The surface this binder covers on methylglyoxal synthase from Alphaproteobacteria is made of two helical stretches and the loops beside them. Much of it is nonpolar, with charged side chains and backbone groups offering hydrogen bonds along the way. The binder, a 93-residue minibinder, meets it mainly with its third and fourth helices.

The target sequence: MSITLALVAHDRMKPALAEWAARHAAQLAPHRVVATATTGGVLRERNPHLAIRTVKSGPLGGDQQIGGMIAEGEIQALIFFPDPLAPQAHDVDVKALLRIALVYDVPCAFSPATADLLVAGGLLKG

The starting binder: MEELSFAEELEEFLKEFGFSEADRPIFDELKEEFEEFEENGSKGLLEYLQKIMNKAIELMLEATSDEEVAKVYDLAHIVERHLREIAKKQESQ

Predicted structure:
């Protein structure tokens, strides 16, 4: 059964997210990806065969669009790689996205290793 | 002596972190469920990860400093490392 994953990363983590998608390309192939505009660009460059839908960039409201899609049940997993070197305690956009994922019990990963474990646990299996 | 168990390493982390007493039952539950997961292998891995990540998100939402955010990432790293070790072991069976 096909699912939709939201793939989001801060600038420094976009290459790591693209590499993660490439490592799992075969298992991702039957699924859909939603990404912010800039993340989607990096993903497409590395992964030309992924079915990617883009929303606006983060600064232009992309995170809010993804949060809305979570609330509507359109997204079944959130893969979000934050920049661990950037201040995040007061980042209202990051916290709002994480809060809505928690409310709707959407599986999340904050790192490539955790995302690998979600796949190992069967996230991408029908 | 070998590496610390998940329960031992988590307790050392919690001593340093100074978590709230309201969180104690949740961390005790996570330790107990990890032991059960160790016995059952990768069965239930997705559900266990989801529970851990939900707790990590709760702590992230409560964090008021970047130091507190960094501690949430440290907790996630401990969990990730131990789960990877279990997954590796079960690939050899």
């Amino acid at each position: 059964m096909s699912i939709t994953l939201a793939l989001v990363a801060h600038d420094r983590m976009k290459p790591a997210l693209a590499e993660w998608a490439a490592r799992h390309a075969a298992q991702l192939a039957p699924h859909r990806v939603v990404a912010t505009a800039t993340t989607g660009g990096v993903l497409r460059e590395r992964n030309p065969h992924l079915a990617i839908r883009t929303v606006k960039s983060g600064p232009l409201g992309g995170d809010q669009q993804i949060g809305g899609m979570i609330a509507e049940g359109e997204i079944q997993a959130l893969i979000f790689f934050p920049d661990p070197l950037a201040p995040q305690a007061h980042d209202v956009d990051v916290k709002a996205l994480l809060r809505i994922a928690l409310v709707y019990d959407v599986p999340c990963a904050f790192s490539p290793a955790t995302a690998d474990l979600l796949v190992a646990g069967g996230l991408l299996k029908g | 002596m070998e590496e610390l168990s998940f329960a031992e390493e988590l307790e050392e982390f919690l001593k340093e972190f100074g978590f709230s007493e309201a969180d104690r039952p949740i961390f005790d539950e996570l330790k107990e469920e990890f032991e059960e997961f160790e016995e059952n292998g990768s069965k239930g891995l997705l559900e266990y990860l989801q529970k851990i990540m939900n707790k990590a998100i709760e702590l992230m939402l409560e964090a008021t400093s970047d130091e507190e955010v960094a501690k949430v990432y440290d907790l996630a790293h401990i969990v990730e490392r131990h789960l990877r070790e279990i997954a590796k072991k079960q690939e050899s069976q």

Every structure and every shift in binding described here is a computational prediction, and none has been observed in an experiment. Each round alters the best binder so far, called the reference, and only an improvement is carried forward.

How would you classify A70K: enhancing, neutral or detrimental? Neutral, by prediction. Position 70 lies on binder helix 4, and neither alanine nor lysine makes a lasting contact with the target, so the new charge probably has nothing to act on. The starting design remains the reference.

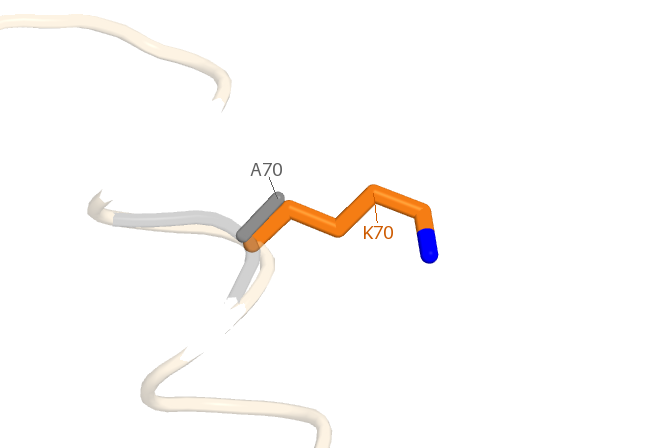
A70K, with no target residue near enough to draw; close-ups show the old side chain in gray, the new in orange and target residues in blue. The close-ups each come from a single predicted structure, whose polar contacts are dashed; the text goes by what most predictions agree on, which may be fewer bonds.

What does Q50E do to binding? It is predicted to weaken it. The glutamine on binder helix 3 hydrogen-bonds to both the side chain and the backbone of target D105. Glutamate still rests against target P107 but loses those bonds, presumably because it has no hydrogen to donate and brings a negative charge toward another.

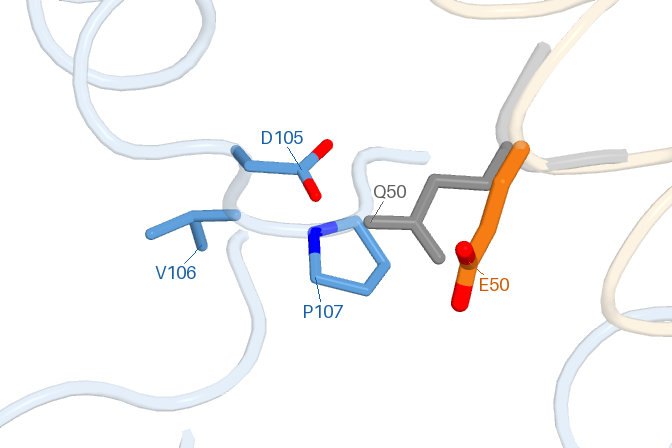
Q50E beside target D105, V106 and P107.

Should the A76E variant bind worse than the reference? No, it is expected to bind better. The alanine on helix 4 has no stable contact, whereas glutamate reaches target F110 and T114, lying against both and hydrogen-bonding to T114 and the backbone of F110. Its length and its hydrogen-bond acceptors seem to suit this spot, and A76E enters the reference.

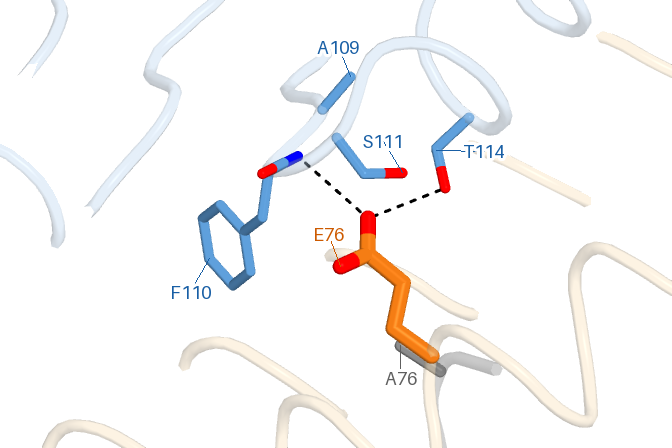
A76E with target A109, F110, S111 and T114.

Weaker or stronger: the binder with M53A? Weaker, in the prediction. From helix 3, methionine spreads across target C108, A109, F110 and T114. Alanine reaches only C108, and binder I57 loses its own contact with that residue. The short side chain likely leaves a hollow in a largely nonpolar part of the interface.

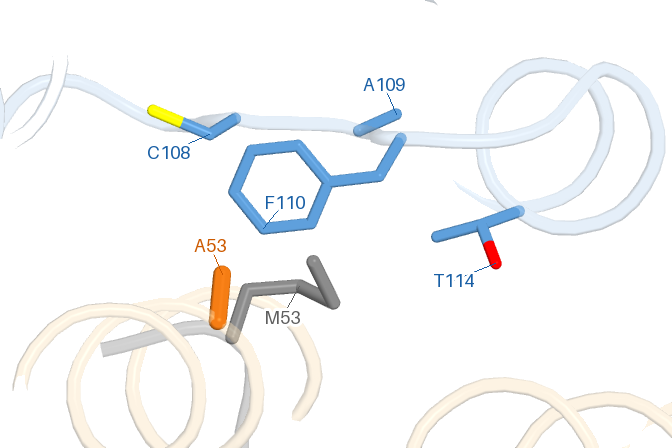
M53A with target C108, A109, F110 and T114.

Is M53I+A63E enhancing, neutral or detrimental? Strongly detrimental to predicted affinity. In the reference, binder M53 covers the patch around target F110, and A63, in the loop between helices 3 and 4, makes a backbone hydrogen bond to target K95. The variant cannot be placed reliably on the target, so there are no new contacts to read, and neither change can be singled out.

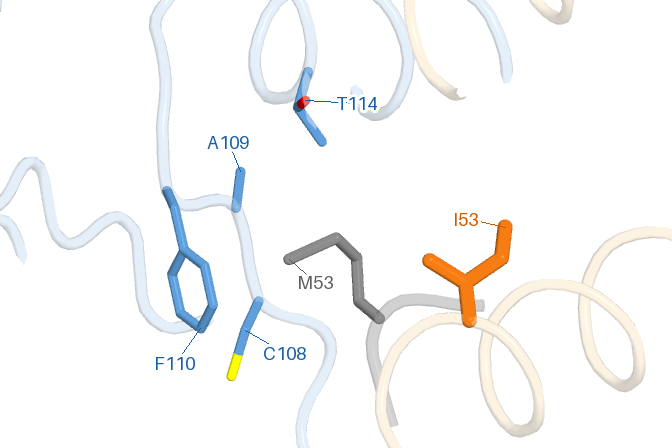
M53I, with the variant laid onto the earlier design's pose, near target C108, A109, F110 and T114.

What happens to binding with A63M+D66S? Computed binding falls sharply. Binder position 63 loses its bond to target K95. On helix 4, D66 lies against target P87 and bonds to the backbone of Q88 and A89, while serine only grazes P87, H90 and D91. Binder Y73 also lets go of target Q88, although binder M60 gains contact with target L98. This end of the interface appears to loosen, through either change or both.

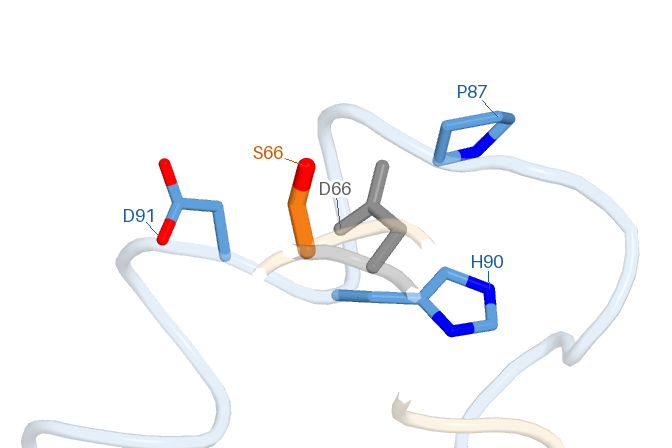
D66S, with the old binder laid onto the new pose, near target P87, H90 and D91.

Would you expect D66E to bind worse than the reference? No, it is modelled as about the same. Glutamate keeps the backbone bonds to target Q88 and A89 and sits against both, as well as P87. This target loop apparently accommodates either acid, but the added contact brings no clear gain, so binder D66 stays.

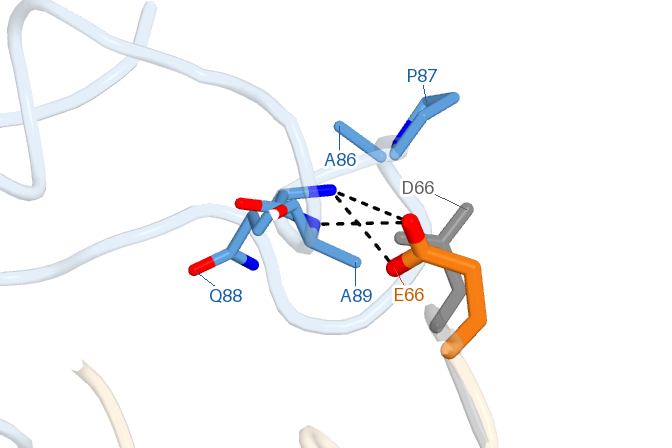
D66E beside target A86, P87, Q88 and A89.

Is the binder weaker or stronger with E80S? Stronger, by prediction. On helix 4, glutamate touches target A113 and L117, and serine touches only A113, so the contacts alone do not explain the gain. Perhaps a small, uncharged side chain costs less to hold against nonpolar surface than a carboxylate does. E80S joins A76E in the reference.

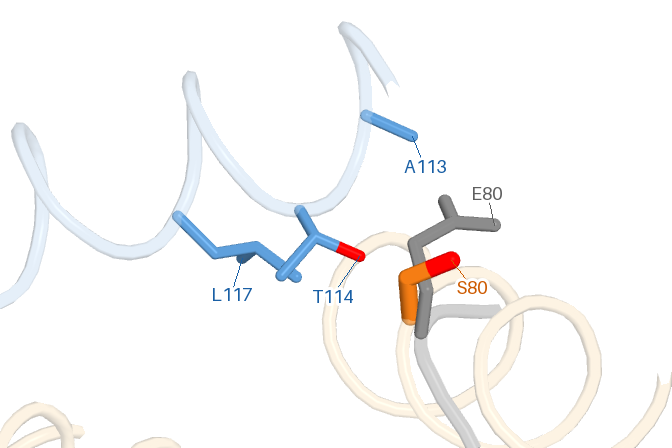
E80S with target A113, T114 and L117.

Where does L61D+L83W belong: enhancing, neutral or detrimental? Detrimental, by a large predicted margin. Binder L61 on helix 3 lies along target K95 and R99, and binder L83 on helix 4 rests on target L117. Both replacements merely brush those partners, and binder I57 loses target F110. Aspartate may be too short and polar, despite the positive charges nearby, and tryptophan too bulky, but this round cannot separate the effects.

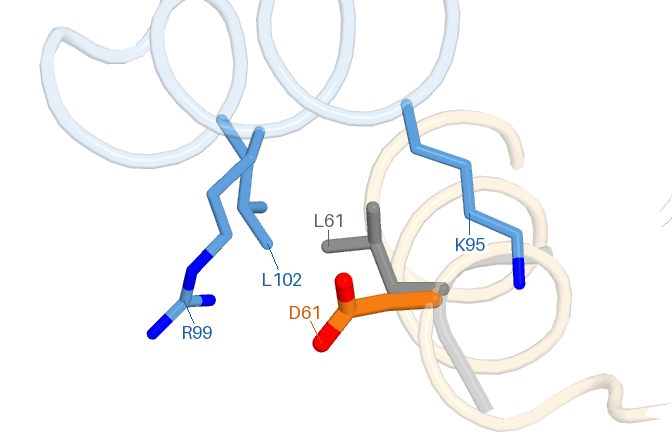
L61D with target K95, R99 and L102.

What does F37I+A87L do to binding? It strengthens it in the model. Position 37 on helix 2 has no lasting target contact before or after. On helix 4, the new leucine lightly touches target L117 and A120, where alanine made no stable contact, and binder L45 now meets L117 too. Better nonpolar coverage could explain the gain, as could an adjustment within the binder. The two changes enter the reference together.

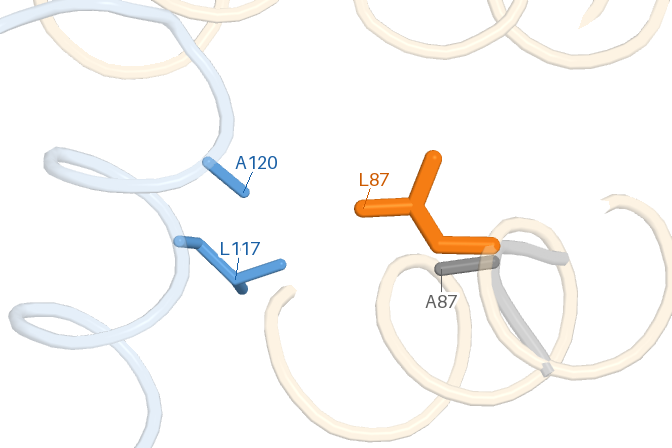
A87L near target L117 and A120.

Should L83F on its own bind worse than the reference? Yes, it is predicted to. Phenylalanine rests on target L117 just as leucine does, and binder L61 even gains a backbone hydrogen bond to target K95. The contacts leave the loss unexplained, though a rigid ring may fit this space less comfortably.

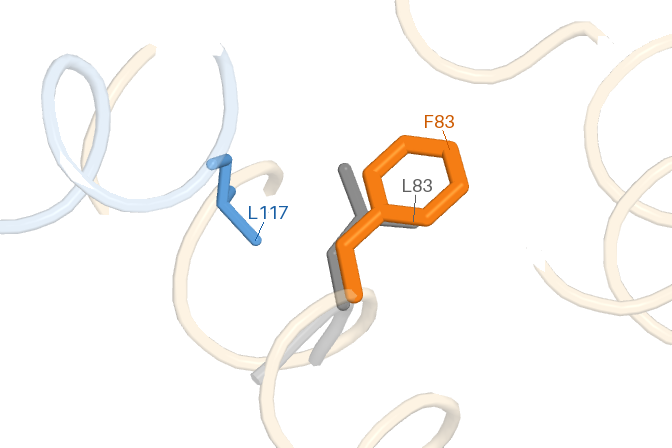
L83F beside target L117.

Weaker or stronger with Q50H? Neither, as computed. Histidine preserves the bonds to the side chain and backbone of target D105 and lies against D105, V106 and P107. Elsewhere, binder V69 and Y73 pick up target Q88, while V69 leaves P87. Histidine and glutamine can both donate hydrogen bonds, which may be why they serve here better than glutamate. The reference keeps Q50.

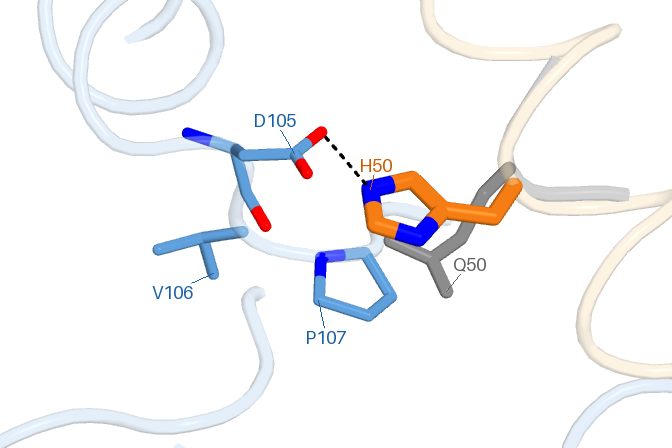
Q50H with target D105, V106 and P107.

Would you call A56V+V69T enhancing, neutral or detrimental? Neutral for predicted affinity. On helix 3, valine firms up alanine's faint contact with target F110. On helix 4, threonine only skims target Q88 and A89, where valine sat against P87 and A89. Binder E58 gains target L102, and binder L45 loses target L117. Gains and losses may cancel, or may all be minor, and neither change is kept.

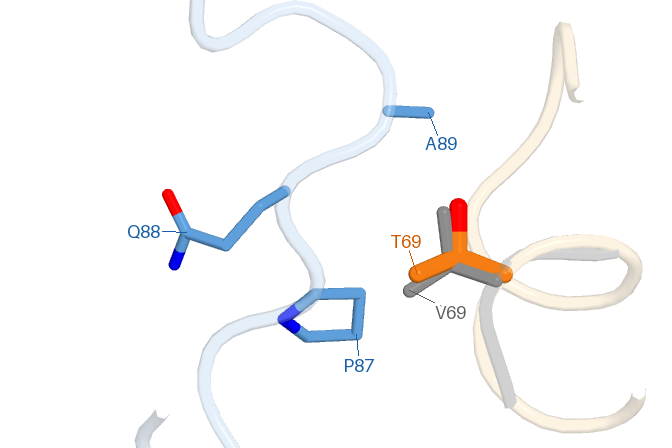
V69T near target P87, Q88 and A89.

How does binding respond to M60L+L83F? It is predicted to weaken greatly. Position 60 on helix 3 keeps a backbone bond to target K95, but its side-chain contact moves from target L98 to F110. Position 83 still meets target L117. Since L83F alone costs less against the same reference, M60L probably adds to the damage in this pairing, perhaps by giving up L98.

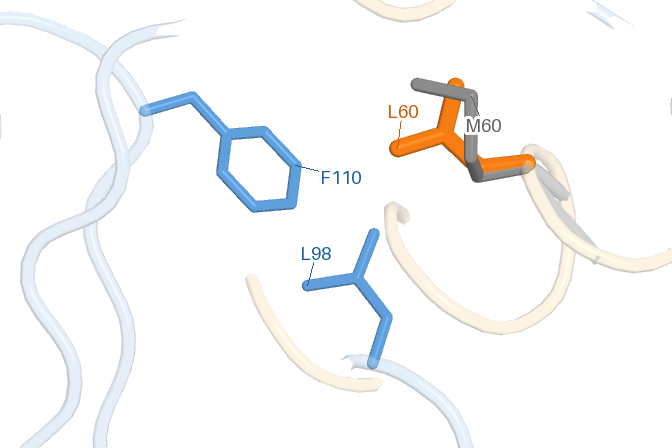
M60L with target L98 and F110.

Is the D66P variant likely to bind worse than the reference? No, it is expected to bind about as well. Proline stays against target P87 but gives up the bond to the backbone of A89, and binder M60 loses its bond to target K95. Those bonds therefore look dispensable here, which hints that A63M contributed to the drop seen with D66S. The reference retains D66.

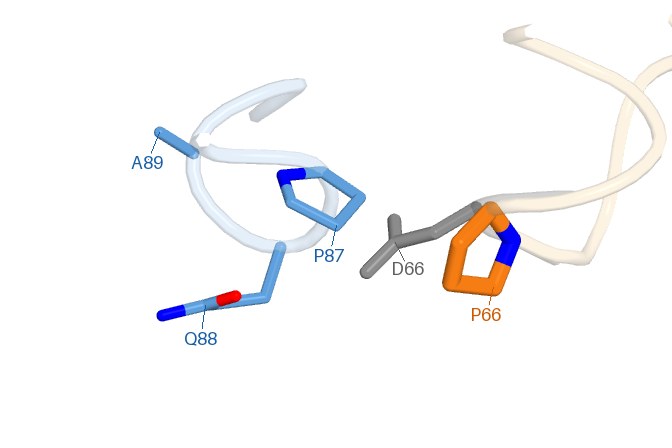
D66P beside target P87, Q88 and A89.

And the binder with L46K, weaker or stronger? Neither, since predicted binding holds steady. On helix 3, lysine meets target G121 and L123 as leucine does, plausibly through the hydrocarbon part of its side chain. Binder V69 shifts from target P87 to Q88, and binder M60 loses its bond to target K95. The change is not carried forward.

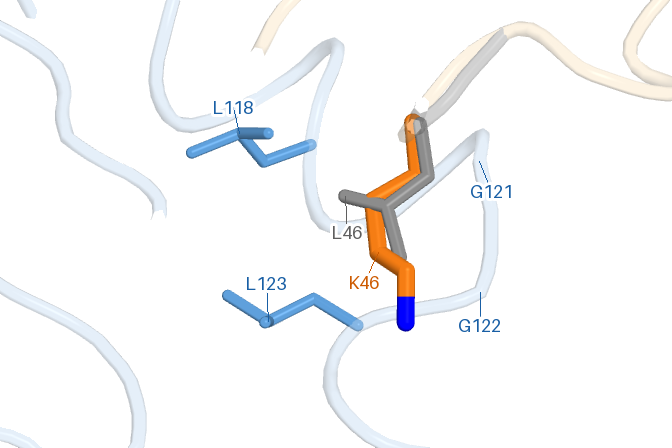
L46K with target L118, G121, G122 and L123.

The best design overall carries F37I+A76E+E80S+A87L. It is predicted to bind far better than the start, with a confidently modelled interface.

Its sequence: MEELSFAEELEEFLKEFGFSEADRPIFDELKEEFEEIEENGSKGLLEYLQKIMNKAIELMLEATSDEEVAKVYDLEHIVSRHLREILKKQESQ

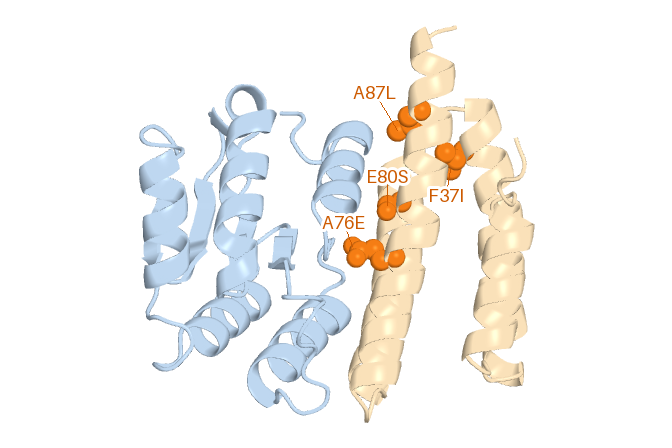
The final complex, with the target in pale blue, the binder in pale orange and the side chains that differ from the start as orange spheres.

What, then, does this target want from a binder? The predictions favor a nonpolar core with well-placed hydrogen bonds beside it. On binder helix 3, that means a long, flexible methionine at 53 over target C108 to F110, and a donor such as glutamine or histidine at 50 facing target D105. On helix 4, they favor glutamate at 76 for target T114 and the backbone of F110, a small neutral serine at 80, and leucine at 83 against target L117. Evidence from paired changes also supports binder M60, L61 and A63, and L87 together with I37.

Binder positions 46, 66 and 70 tolerate the single changes tried, without benefit. The predictions argue against an acid at 50, trimming 53 to alanine and an aromatic ring at 83. Less certainly, they also disfavor aspartate at 61, leucine at 60 and a larger residue in the loop at 63.